Editing an antibody against a streptococcal EsaB/YukD family protein

A surface that mixes acidic, basic and oily side chains poses a chemical puzzle: a binder must cover the hydrophobic patches without burying charges that lack a partner. The target here, an EsaB/YukD family protein from Streptococcus, presents such a surface across strands and loops.

Target sequence: MDNYIDISIDFNDFLGRQLDLRVPRTMRFKEILTIVSESYGLHLTIENPTARIRETNELVFSTNDLSSFNDGILLLLETL

The starting antibody Fv has heavy (HC) and light (LC) chains: VH: EVQLQQSGPVLVKPGASVKISCKASGYNANNYIMHWVRQSNGKSLEWIGRIIFENGVTSYKHNFKDKASLTVDKSSSTAYMELHSLTSEDSAVYYCARTNYDYWGQGTTLTVSS VL: QAVVTQESALTTSPGETVTLTCRSSTGAVTDRHYPNWVQEKPDHLFTGLIAGTSKRLPGVPARFSGSLIGDKAALTITGAQTEDEAIYFCALDYYKVYVFGGGTKLTVL

Numbering runs sequentially along each chain. All structures and binding effects here are model predictions, not experimental findings. Each step edits the template, the best design so far.

The first step combines LC Arg32Met and LC Tyr95Arg, and predicted affinity is higher. In CDR-L1, Met32 gives up a hydrogen bond to target Gln18, keeps the backbone bond to Arg54 and the contact with Leu74, and adds packing against Arg54. In CDR-L3, Arg95 trades tyrosine's packing and its bond to the target's Asp10 backbone for a salt bridge with Asp10 and a hydrogen bond to Asn12. LC Lys55 loses its bond to target Glu55. Better charge matching at either edited position could explain the gain, and both edits enter the template.

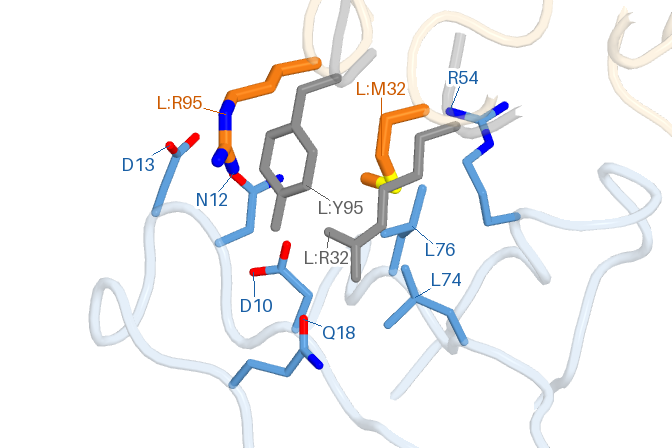
LC Arg32Met and Tyr95Arg near target Asp10, Asn12, Arg54 and Leu74, with old side chains gray, new ones orange and target residues blue. These views use one predicted model apiece and draw its polar contacts as dashes; the text follows the consensus of the predictions, so the two can differ.

Next come HC Arg50Lys and LC Asp93Tyr. Predicted affinity is much lower, and the model cannot place the antibody reliably. In the template, HC Arg50 forms a salt bridge with target Glu78, while LC Asp93 pairs with target Arg52 and Arg54. Lysine keeps its charge but tyrosine is neutral, making the missing acid a plausible cause.

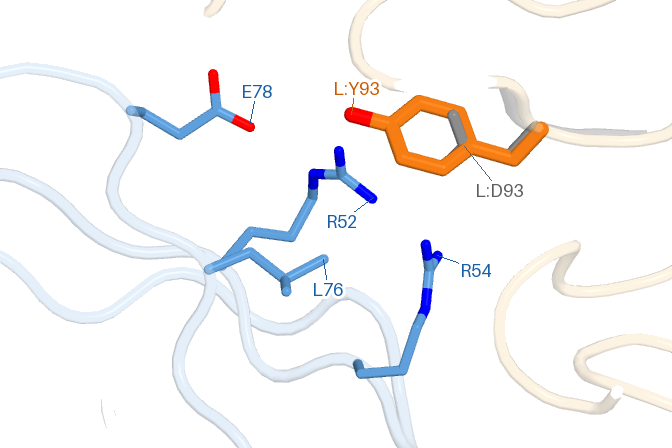
LC Asp93Tyr overlaid on the template's pose, near target Arg52 and Arg54.

With HC Ile33Leu and LC Tyr98Trp, predicted affinity falls sharply. Ile33, in CDR-H1, rests against target Leu59, and Tyr98 only grazes target Arg52. Altered branching or a larger ring might disturb the fit, but without a dependable pose the contacts cannot say.

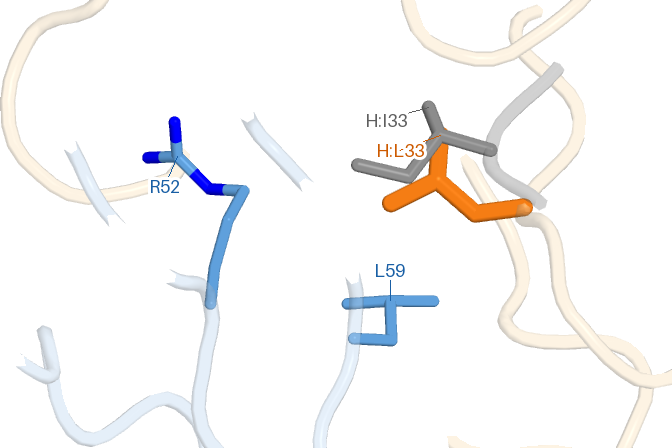
HC Ile33Leu beside target Arg52 and Leu59.

HC Tyr32Pro with LC Lys96Met gives far lower predicted affinity and an uncertain pose. Lys96 bonds to the target's Leu77 backbone and pairs with Glu78, and methionine can do neither. Tyr32 has little contact with the target, though proline could distort its loop.

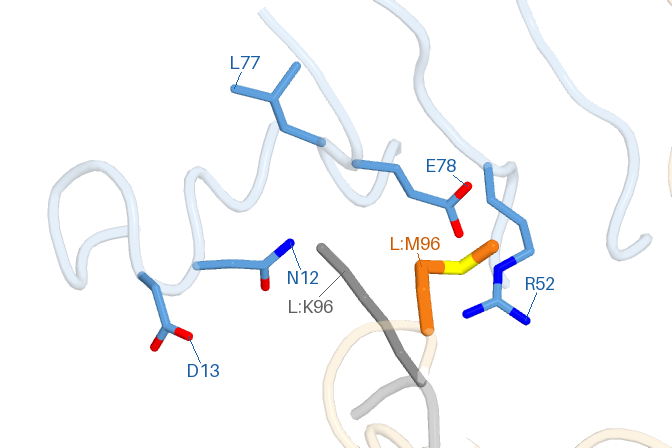
LC Lys96Met near target Leu77 and Glu78.

The following step pairs HC Asn31Pro with LC Tyr34Asp. Affinity is predicted to be much lower, with no trustworthy placement. Asn31 is peripheral, but Tyr34 lies along the target loop from Arg54 to Asn57 and bonds to the Thr56 backbone. Aspartate would cover less of this loop and bring negative charge near target Glu55, although the proline may also matter.

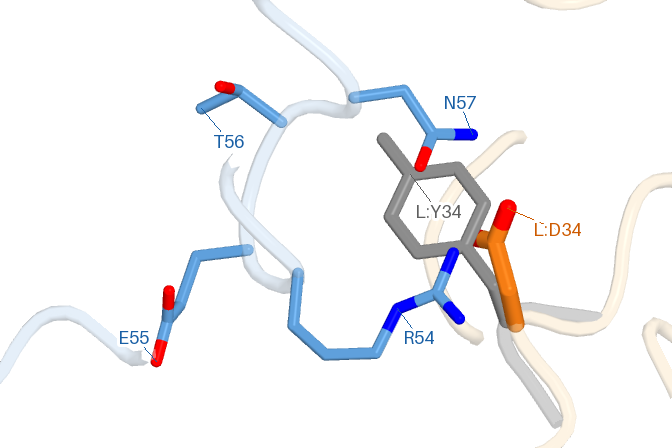
LC Tyr34Asp overlaid on the template's pose, along target Arg54 to Asn57.

HC Arg50His, HC Val57Arg and LC Met32Tyr together leave predicted affinity far lower and the pose unresolved. Histidine, shorter and mostly neutral, is a doubtful substitute in the salt bridge to target Glu78. The other edits put bulkier residues where Val57 meets target Thr79 and Met32 meets target Arg54 and Leu74.

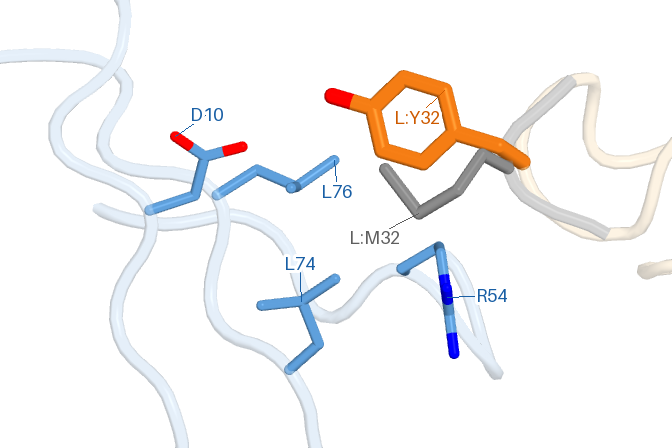
LC Met32Tyr near target Arg54 and Leu74.

LC Tyr34Lys, Lys55His and Asp93Glu follow. The model predicts much lower affinity and settles on no pose. Lys55 has no steady contact to lose, and glutamate preserves the charge facing target Arg52 and Arg54. Suspicion therefore falls on Lys34, which would put a positive charge beside target Arg54.

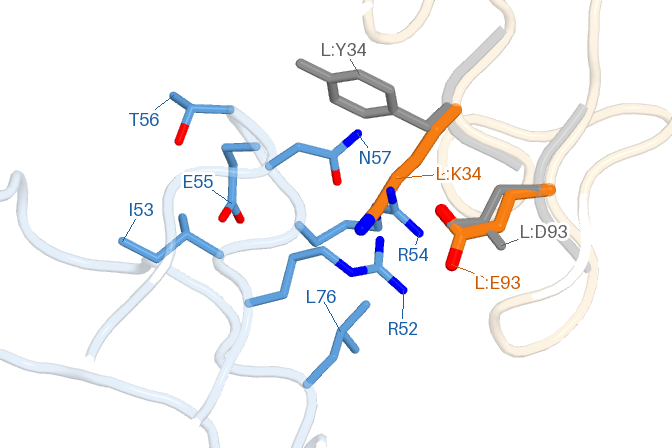
LC Tyr34Lys and Asp93Glu overlaid on the template's pose, near target Arg52, Arg54 and Thr56.

For HC Asn31Phe, HC Ile33Trp and LC Arg95Tyr, predicted affinity is far lower and the docking unreliable. Restoring tyrosine removes the charge that pairs with target Asp10, but the starting design accommodates that residue. Crowding by the two new HC rings near target Leu59 may be the larger problem.

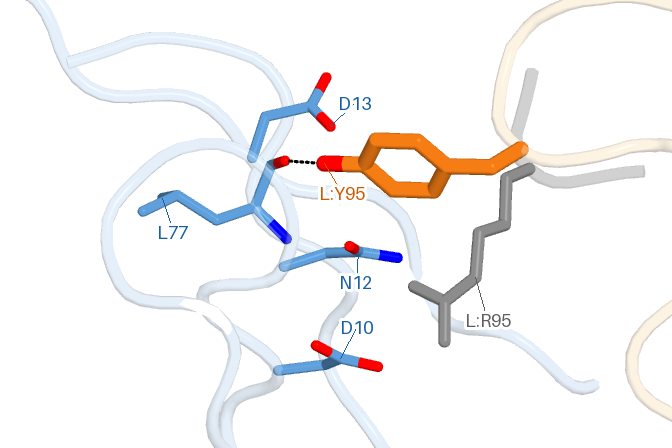
LC Arg95Tyr near target Asp10 and Asn12.

LC Tyr34Arg with LC Tyr98Gln sends predicted affinity much lower, without a credible pose. Tyr98 makes little direct contact, whereas Arg34 would replace the ring lying on the target loop. As with lysine, repulsion from target Arg54 is a possible explanation.

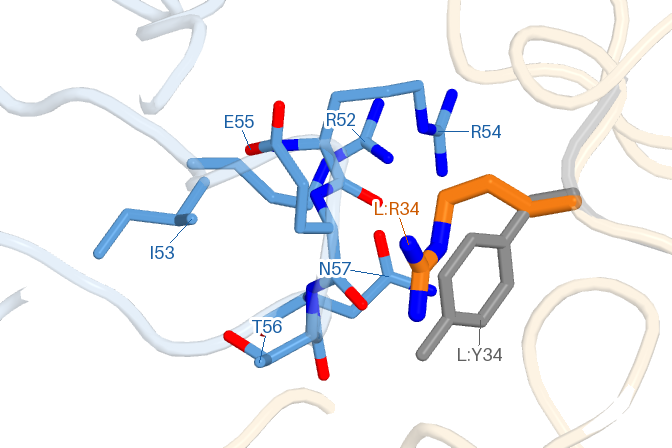
LC Tyr34Arg overlaid on the template's pose, along target Arg52 to Asn57.

Another step makes HC Ile52Lys and LC Asp31Glu. Predicted affinity drops steeply, and the complex is poorly defined. Ile52, in CDR-H2, nestles against target Leu59, Phe61 and Glu78. A charged lysine probably suits this largely hydrophobic spot badly, while Asp31 merely brushes target Arg54.

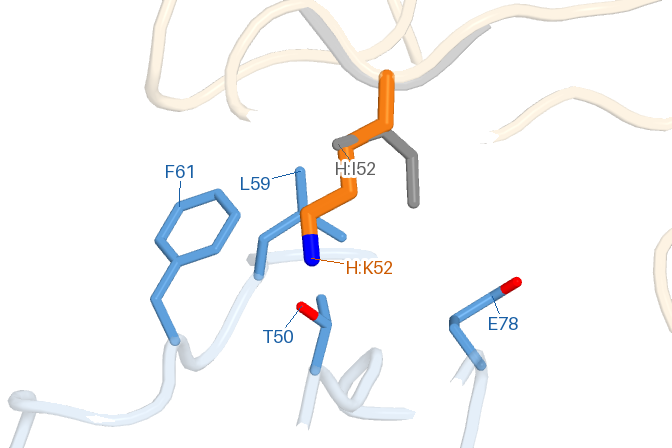
HC Ile52Lys overlaid on the template's pose, near target Leu59, Phe61 and Glu78.

HC Ile33Tyr, LC Tyr34Phe and LC Arg95Lys yield much lower predicted affinity and no firm pose. Phe34 lacks the hydroxyl for bonding to the target's Thr56 backbone, and Lys95 keeps the charge facing target Asp10. Tyr33 could crowd target Leu59, but the three effects cannot be separated.

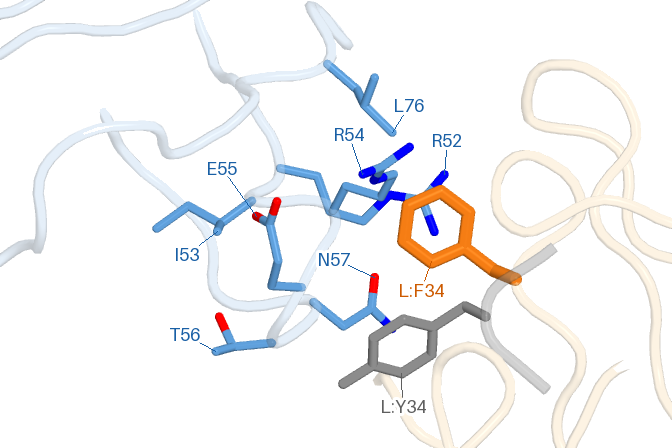
LC Tyr34Phe near target Arg54, Thr56 and Asn57.

With HC Ile33Glu and HC Ile52Pro, predicted affinity is far lower, and no convincing complex forms. Both isoleucines pack against target Leu59. Replacing one with a charge and the other with a backbone-constraining ring probably dismantles their shared hydrophobic contact.

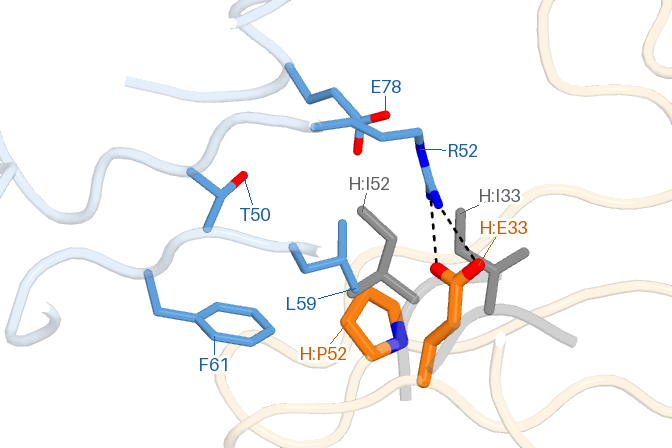
HC Ile33Glu and Ile52Pro around target Leu59 and Phe61.

Next are HC Ile33Met, LC Asp93Glu and LC Tyr98Glu, for which predicted affinity is higher. Flexible Met33 keeps the contact with target Leu59 and also reaches Arg52. Glu93 preserves the salt bridges to target Arg52 and Arg54. Glu98 makes no steady contact, though its charge may complement those arginines from a distance. LC Lys55 regains its bond to the target's Glu55 backbone. No edit can be credited alone, and all three pass into the template.

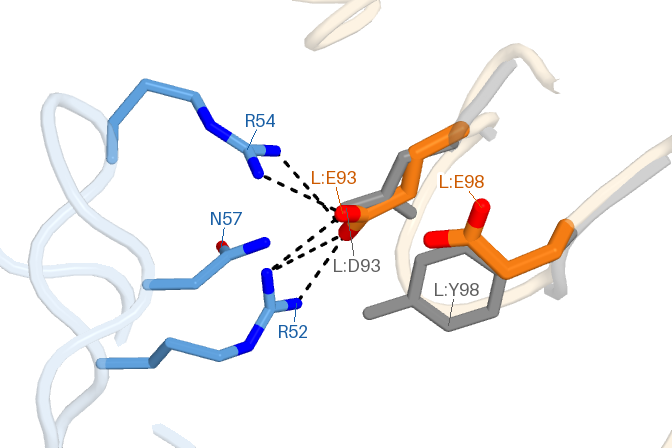
LC Asp93Glu and Tyr98Glu near target Arg52, Arg54 and Asn57.

HC Ile52Leu, HC Asn55Arg and LC Glu93Gln give much lower predicted affinity. The antibody adopts a different pose, with Leu52 and Arg55 against target His43 and Gln93 bonded to the target's Gly16 backbone. Gone are the packing on target Leu59 and Phe61, the bond from Asn55 to target Thr50, and both salt bridges from position 93. Neutralizing that acid may help unseat the original pose.

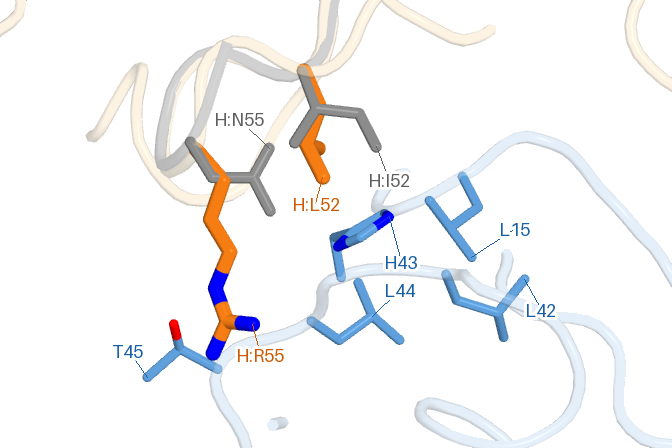
HC Ile52Leu and Asn55Arg near target Leu42, His43 and Leu44, with the template overlaid on the variant's pose.

After LC Lys55Asn and LC Arg95Lys, predicted affinity is about the same, so the template stands. Asn55 loses the bond to target Glu55. Arg95, which in this template bonds to and packs against target Asn12 without bridging to Asp10, becomes a lysine with no steady partner. Neither contact appears essential.

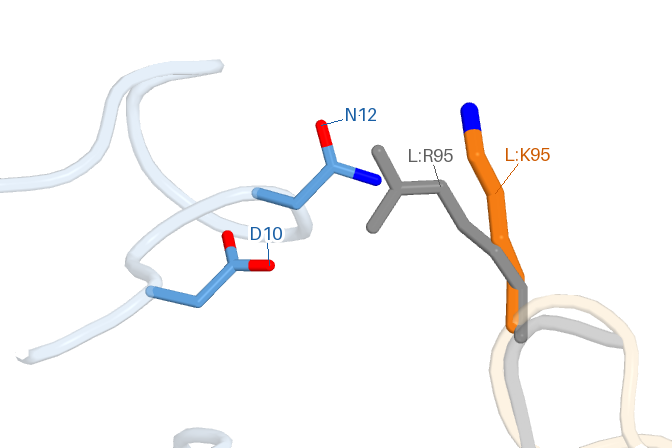
LC Arg95Lys near target Asp10 and Asn12.

LC Tyr34Leu with LC Arg95Asn makes predicted affinity far lower. Leu34 packs against target Arg54 but loses Thr56 and Asn57, while Asn95 leaves target Asn12 and only skims Asp13. Elsewhere, LC Met32 stops packing on target Arg54, LC Lys55 loses its hydrogen bond, and HC Met33 picks up target Asn57. These scattered changes suggest a shifted fit.

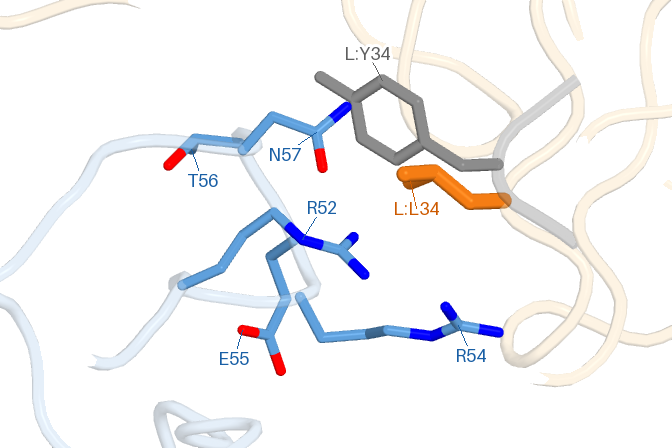
LC Tyr34Leu along target Arg54 to Asn57.

With LC Tyr34Ala and LC Arg95Leu, predicted affinity is roughly unchanged, and the template is kept. Ala34 makes only faint contact with target Arg54, while Leu95 retains packing on target Asn12. Alanine gives up even more contact than leucine does at position 34, so lost contacts there cannot by themselves explain the previous drop. Side-chain shape or the accompanying residue at 95 may matter more.

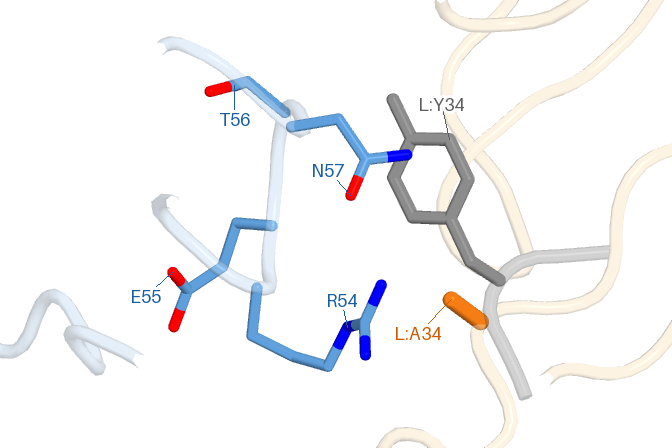
LC Tyr34Ala along target Arg54 to Asn57.

HC Asn30Leu and HC Met33Ile leave predicted affinity about level, and neither is adopted. Leu30, like asparagine, sits at the fringe of target Phe61. Ile33 holds target Leu59 but loses Arg52. This suggests that methionine's extra contact matters little, and that the earlier gain may owe more to the LC glutamates.

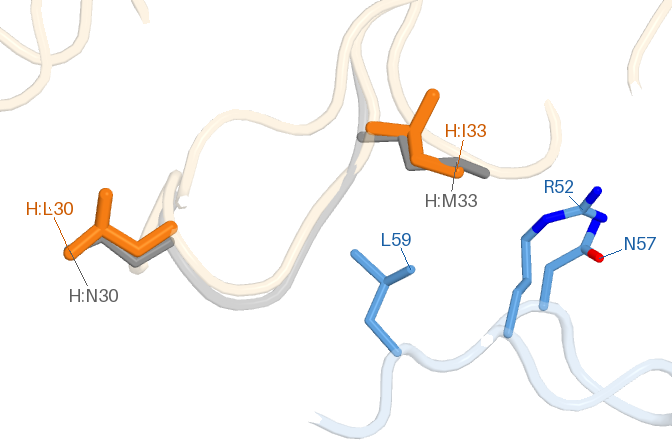
HC Asn30Leu and Met33Ile, with target Arg52, Asn57 and Leu59.

The best design carries HC Ile33Met and LC Arg32Met, Asp93Glu, Tyr95Arg and Tyr98Glu. Its predicted affinity is much higher than the starting design's, and its interface is modelled with confidence.

Final sequence: VH: EVQLQQSGPVLVKPGASVKISCKASGYNANNYMMHWVRQSNGKSLEWIGRIIFENGVTSYKHNFKDKASLTVDKSSSTAYMELHSLTSEDSAVYYCARTNYDYWGQGTTLTVSS VL: QAVVTQESALTTSPGETVTLTCRSSTGAVTDMHYPNWVQEKPDHLFTGLIAGTSKRLPGVPARFSGSLIGDKAALTITGAQTEDEAIYFCALEYRKVEVFGGGTKLTVL

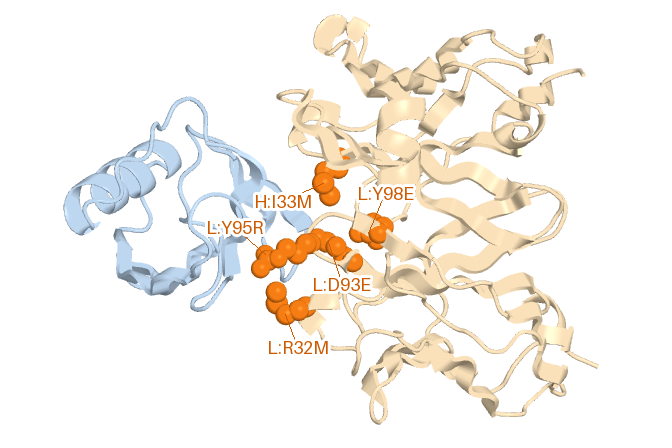
The final complex, with the target pale blue, the binder pale orange and side chains that differ from the start as orange spheres.

For this target, the predictions favor hydrophobic packing flanked by matched charges. Target Leu59 calls for methionine or isoleucine at HC 33, with HC Ile52 also covering Phe61. Target Arg52 and Arg54 call for an acid at LC 93, perhaps supported by LC Glu98. Target Glu78 is met by HC Arg50 and LC Lys96, while LC Met32 lies against target Arg54 and Leu74. HC Asn55 and Asn100 supply hydrogen bonds to target Thr50 and Asn57.

LC 55 and 95 appear more forgiving. LC Tyr34 covers the target loop well, though alanine is tolerated alongside Leu95. The predictions discourage charge at LC 34, aromatic bulk at HC 33, charge on the Leu59 patch, proline in the HC loops and loss of the acid at LC 93. Since every step changes several residues, these preferences remain inferences from combinations.